Biochemist: A loop tryptophan stands out in this site on the anti-silencing protein a-like protein from Trypanosomatidae.

The target: MATRVELQKVQVMGANPTKFDDPIRLHIVLEVFENPPKEAIDVTFTWSPVWDFPVDQELDEMEVGPLTTLGRHEFTIESDPPSVVDIPDPTGPTALIVSLRYKGREFLHIGYNITVTCDGDLPDVFTSAEQLTRHLGKCYPKVRDISWDEPTPEPPPPSASDSESTPDSAGAPSKRARREGGASS

The starting minibinder: MILKEARFYLKDGRWIIVRLEEDDDGEKYGNLIFERDGEEEYIFEFDYTIPFDYVVKLVKRKIERR

Predicted complex (target, then binder):
Amino acid sequence: MATRVELQKVQVMGANPTKFDDPIRLHIVLEVFENPPKEAIDVTFTWSPVWDFPVDQELDEMEVGPLTTLGRHEFTIESDPPSVVDIPDPTGPTALIVSLRYKGREFLHIGYNITVTCDGDLPDVFTSAEQLTRHLGKCYPKVRDISWDEPTPEPPPPSASDSESTPDSAGAPSKRARREGGASS
Amino acid sequence: MILKEARFYLKDGRWIIVRLEEDDDGEKYGNLIFERDGEEEYIFEFDYTIPFDYVVKLVKRKIERR
């Protein structure tokens, strides 16, 4: 069973551990073995608090590629960090989830265990990330064989849409710009 | 090999366990484990450079704030 695209390497770039609010940078190496895909790869970064916080925080979305040649492709992707004001308790166990999709189908899922520690006393409410350090730990990559040549799946009905089924009209995103206005919202 | 552990009961019928372990190569690491009816599920691994008592403190805080 041959996969069209395989993950060769994923590496955290920059310091680790590092400040909670530093950008998150990953270097990814993929290998294309046959029939190079002709469209771009959609990448999402998601900050997922462990078990006690049910709402994931989507950090960033971007496109890479397309991966138009056979062989090795390398790229570095960068996400904005999570916002501390949107997280009731940012300390402790957390996961970073990086998802690569082609035509809405996830072929690569990268999970990182992250521990967030706090220098000094733990405040009841975090209004800044100044005391917070993130420690990216074990990486859990999963590669899936997908239907590379089929058209984008039909989106769900509009009233239930806006889930992770990627409609074509949302398929032209730029990388989410880092906000300069501070931590409101 | 288990070096230390702390256990906390969750209202949903599970225990959460913070466990400091050492692997065959002598590397130490902390694990977060759910346990129900004697069955353990390892759900999260902490870096060993974070002190065990500090990890326990963070987990306890999360449980108490639920």

Structural biologist: That is target Trp51, covered by binder Ile16, Leu32 and Phe34. Every structure here, and every gain, loss or tie, is computed rather than measured.

Biochemist: The best design so far is our reference. How would the binder fare with histidine in place of Val55, in its helix?

Structural biologist: Likely better, so it becomes the reference. Valine has no steady contact, whereas the longer histidine reaches target Thr115. That may help, although binder Phe46 loses its contacts.

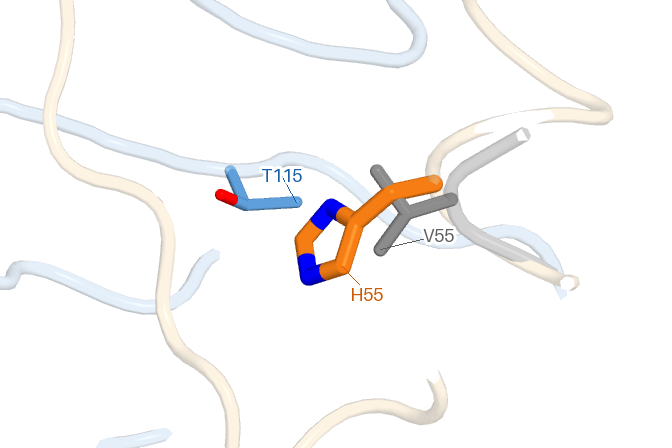
Histidine replacing Val55 beside Thr115, with the old side chain gray, the new orange and target residues blue. Dashes in these pictures mark polar contacts in a single prediction; the text follows the consensus of the predictions, so the two can differ.

Biochemist: True or false: tyrosine in place of Phe34, in the third strand, strengthens binding.

Structural biologist: False; predicted binding is essentially unchanged, so phenylalanine stays. Tyrosine gives up the packing against target Trp51, suggesting that this contact is dispensable.

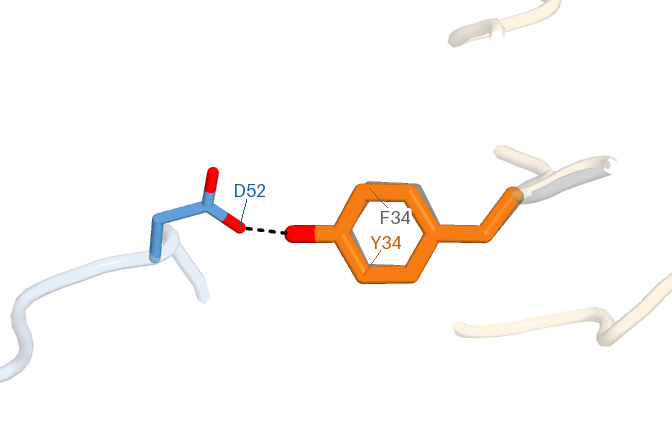
Tyrosine replacing Phe34, near target Asp52.

Biochemist: With isoleucine in place of Glu45, leucine in place of Ile50 and glutamine in place of Leu58, would binding get stronger?

Structural biologist: No, it is predicted to weaken sharply, and no reliable pose emerges. In the reference, strand residue Glu45 pairs with target Lys138, loop residue Ile50 lies against Thr115, Thr117 and His135, and helix residue Leu58 against Thr91, Gly92 and Leu122. Losing a charge pair or putting an amide against leucine could each hurt.

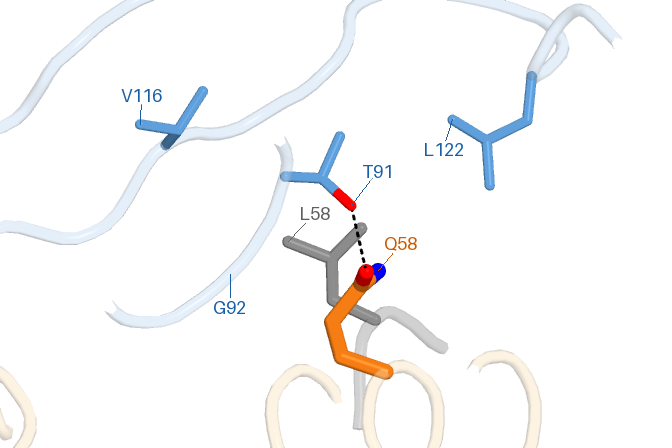
Glutamine replacing Leu58, among target Thr91, Gly92, Val116 and Leu122.

Biochemist: How would it fare with tyrosine in place of Ile16, methionine in place of Leu58 and glutamate in place of Arg66?

Structural biologist: Likely far worse. Tyrosine, in the second strand, still meets target Trp51, but methionine keeps only Thr91, losing Gly92 and Leu122. The terminal glutamate loses arginine's contact with target Phe53. Poorer packing at 58 is plausible, though not isolated.

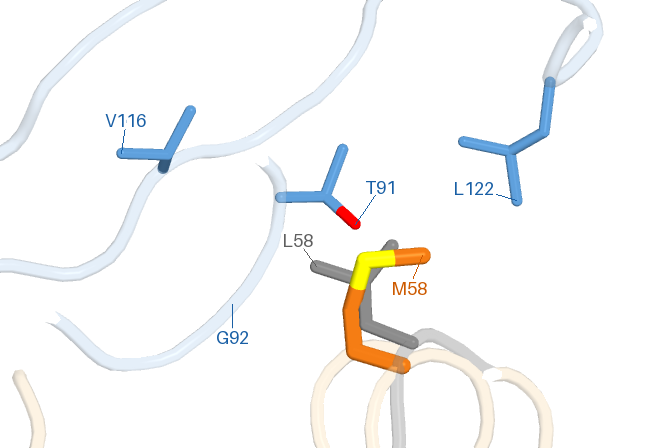
Methionine replacing Leu58, among target Thr91, Gly92, Val116 and Leu122.

Biochemist: True or false: leucine in place of Phe46, in a loop, strengthens binding.

Structural biologist: True, predicted binding improves, and leucine carries forward. Neither side chain steadily touches the target, so the effect may be indirect: the pose shifts, and binder Phe34, Phe44 and Glu45 gain contacts with target Val50, Thr94 and Tyr140, respectively.

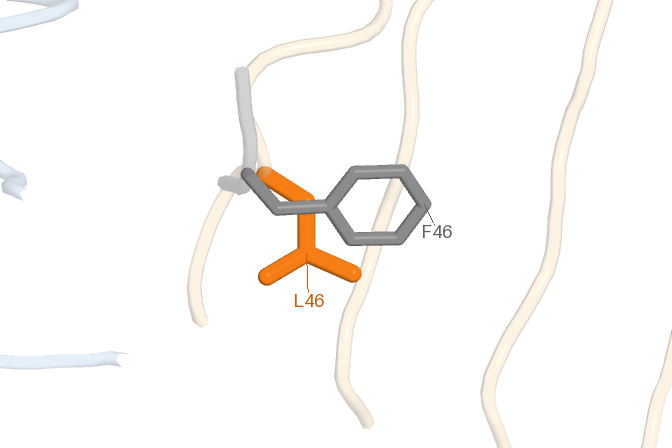
Leucine replacing Phe46, with no target residue close enough to draw.

Biochemist: Would binding get stronger with methionine in place of Ile16, phenylalanine in place of Asn31 and leucine in place of Phe34?

Structural biologist: No, it is expected to stay about the same, so the reference stands. Methionine keeps target Trp51, position 31 has no steady contact either way, and leucine lets go of Val50 and Trp51. Again the ring at 34 seems optional.

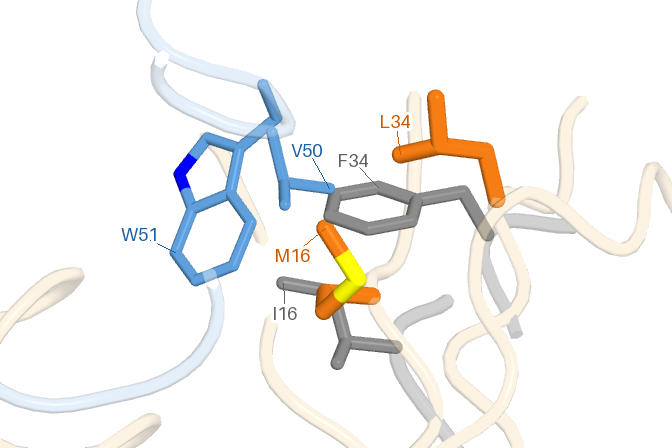
Methionine replacing Ile16 and leucine replacing Phe34, by target Val50 and Trp51.

Biochemist: How would it fare with glutamate in place of Ile43, glutamine in place of Asp47 and threonine in place of Tyr54?

Structural biologist: Likely far worse, with no trustworthy pose. Ile43 and Asp47 only graze the target, but Tyr54, in the helix, rests on target Thr117 and hydrogen-bonds to the Cys118 backbone. Threonine is probably too short for that, making it the leading suspect.

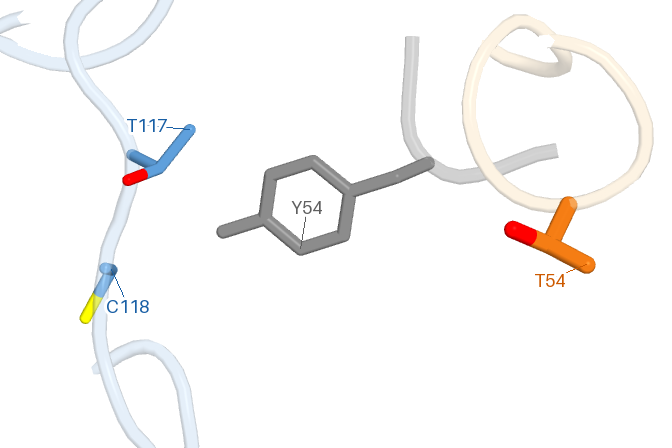
Threonine replacing Tyr54, laid onto the earlier pose by target Thr117 and Cys118.

Biochemist: True or false: methionine in place of Ile16, isoleucine in place of Glu27 and leucine in place of Tyr48 strengthen binding.

Structural biologist: True in the predictions, and all three join the reference. Methionine meets target Trp51 as isoleucine does, while 27 and 48 make no steady contact before or after. The pose shifts, bringing binder Ile63 onto Trp51 and Leu58 onto Gly92, but no single change earns the credit.

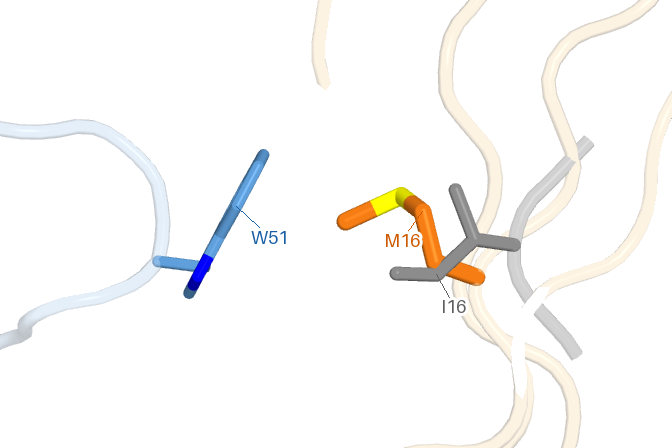
Methionine replacing Ile16, beside target Trp51.

Biochemist: Would phenylalanine in place of Asn31, on its own, make binding stronger?

Structural biologist: No, modelled binding stays about level, and asparagine remains. Neither residue engages the target from this third-strand position, so the ring apparently has nothing to grip.

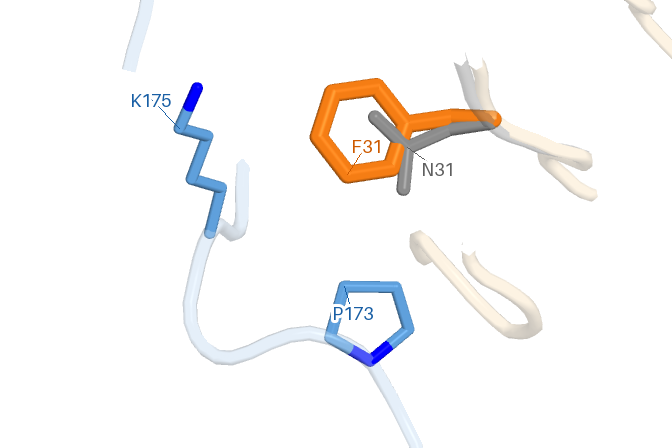
Phenylalanine replacing Asn31, near target Pro173 and Lys175.

Biochemist: How would it fare with isoleucine in place of Phe44, leucine in place of Val59 and lysine in place of Arg66?

Structural biologist: Likely worse. From the fourth strand, Phe44 spans target Val50, Pro93 and Asn113; the smaller isoleucine keeps only Val50. In the helix, position 59 trades Trp51 for Pro93, and lysine loses arginine's salt bridge to Asp52. The missing ring may matter, but these effects are entangled.

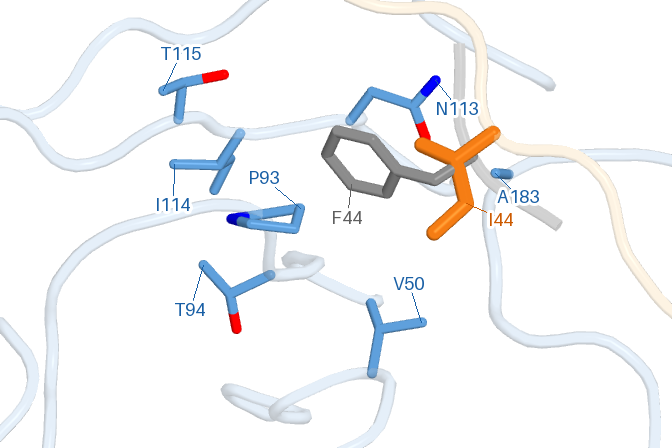
Isoleucine replacing Phe44, with target residues including Val50, Pro93 and Asn113.

Biochemist: True or false: arginine in place of Lys62, in the helix, strengthens binding.

Structural biologist: False; computed binding hardly moves, so lysine stays. Arginine keeps target Trp51 and the hydrogen bond to the Thr91 backbone, but exchanges Asp89 for Pro93, apparently an even trade.

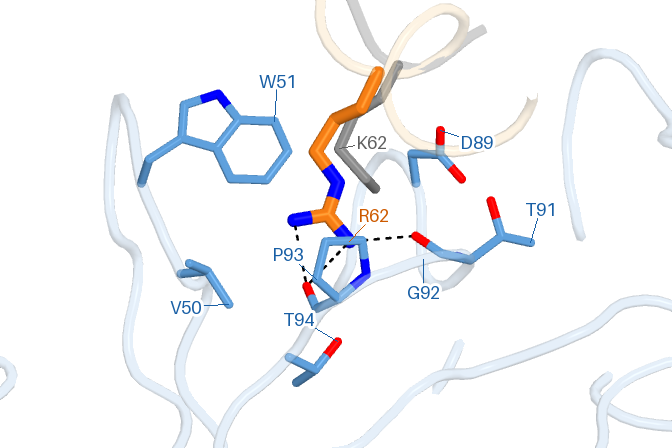
Arginine replacing Lys62, with target residues including Trp51, Asp89, Thr91 and Pro93.

Biochemist: Would binding get stronger with isoleucine in place of Phe44, lysine in place of Arg61 and isoleucine in place of Arg65?

Structural biologist: No, it is expected to weaken greatly. The pose shifts, and position 44 loses target Asn113. On the helix, lysine pairs with Asp124 but forfeits arginine's Asp89 salt bridge and Pro123 backbone bond, while isoleucine at 65 cannot hydrogen-bond to Asp124's backbone. These acidic loops may suit arginine's reach and multiple donors.

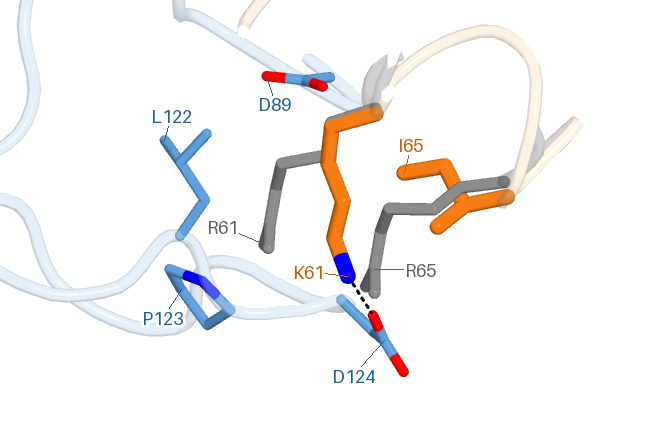
Lysine replacing Arg61 and isoleucine replacing Arg65, by target Asp89, Leu122, Pro123 and Asp124.

Biochemist: How would it fare with leucine in place of Phe34, isoleucine in place of His55 and glutamine in place of Arg66?

Structural biologist: Likely better, and all three are kept. Position 34 loses target Trp51, 55 loses Thr115, and 66 loses its Asp52 salt bridge, while binder Ile43 gains Val50. The contacts don't explain the improvement, and histidine's hold on Thr115 appears inessential.

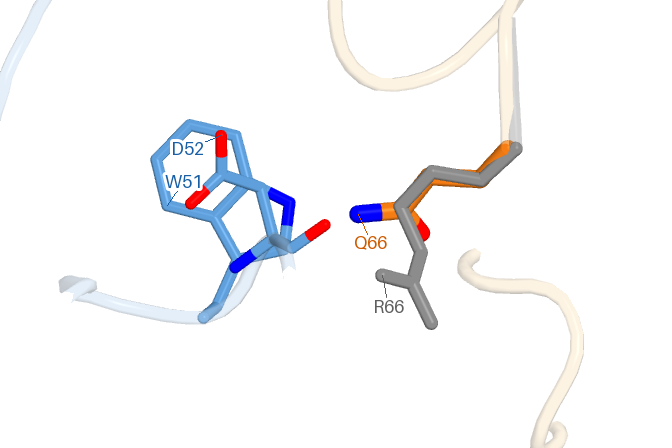
Glutamine replacing Arg66, near target Trp51 and Asp52.

Biochemist: True or false: leucine in place of Met16, glutamate in place of Ile63 and arginine in place of Gln66 strengthen binding.

Structural biologist: False; the prediction is essentially unchanged, as is the reference. Leucine still meets target Trp51. Glutamate, in the helix, swaps packing on Trp51 for a hydrogen bond but approaches the like-charged Asp52, with which arginine pairs again. These effects may cancel.

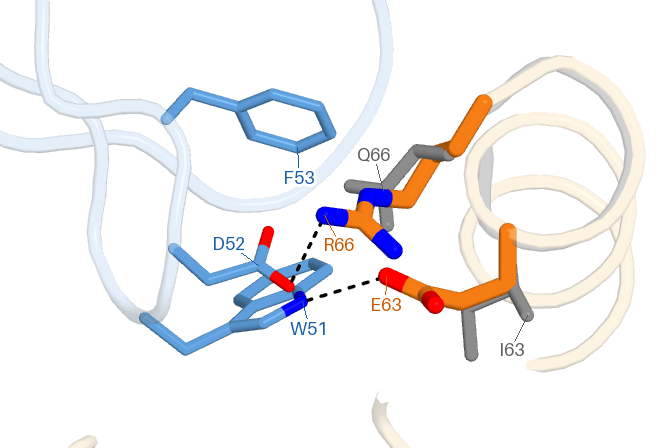
Glutamate replacing Ile63 and arginine replacing Gln66, by target Trp51, Asp52 and Phe53.

Biochemist: Would binding get stronger with valine in place of Ile50, proline in place of Lys57 and lysine in place of Arg61?

Structural biologist: No, it is predicted to fall steeply. Valine keeps isoleucine's contacts, but the pose shifts and lysine at 61 holds only target Leu122, losing Asp89 and Pro123. Lys57 merely brushes Leu122, yet proline there could also distort the helix.

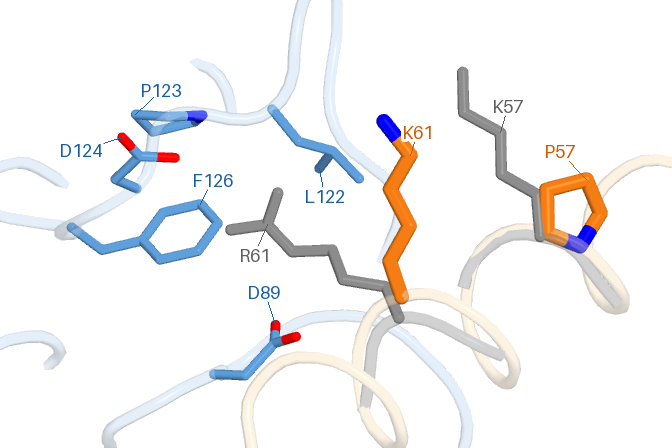
Lysine replacing Arg61 and proline replacing Lys57, with target residues including Asp89, Leu122 and Pro123.

Biochemist: Which design comes out best?

Structural biologist: The one that gains Met16, Ile27, Leu34, Leu46, Leu48, Ile55 and Gln66, predicted to bind far better than the start.

Its sequence: MILKEARFYLKDGRWMIVRLEEDDDGIKYGNLILERDGEEEYIFELDLTIPFDYIVKLVKRKIERQ

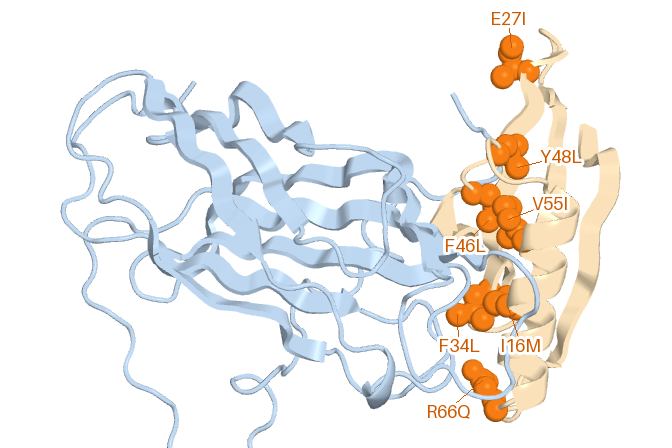
The final complex, target pale blue and binder pale orange, with changed side chains as orange spheres.

Biochemist: So what does this target want?

Structural biologist: The predictions favor nonpolar cover for target Trp51, from binder Leu10, Met16, Leu32, Val59 and Ile63. They favor an aromatic at binder 44 across target Val50 and Pro93, a branched aliphatic at 50 against Thr115 and Thr117, tyrosine at 54 reaching Cys118, and leucine at 58 against Leu122. Charge complements this packing: binder Glu45 for target Lys138, Arg61 and Arg65 for Asp89 and Asp124, and a long basic residue at 62 for the Thr91 backbone.

Binder positions 31 and 34 look tolerant, and leucine beats phenylalanine at 46. The models argue against shrinking 44 or 54, replacing Leu58 or Arg61, and putting proline in the helix, though each warning comes from changes made in combination.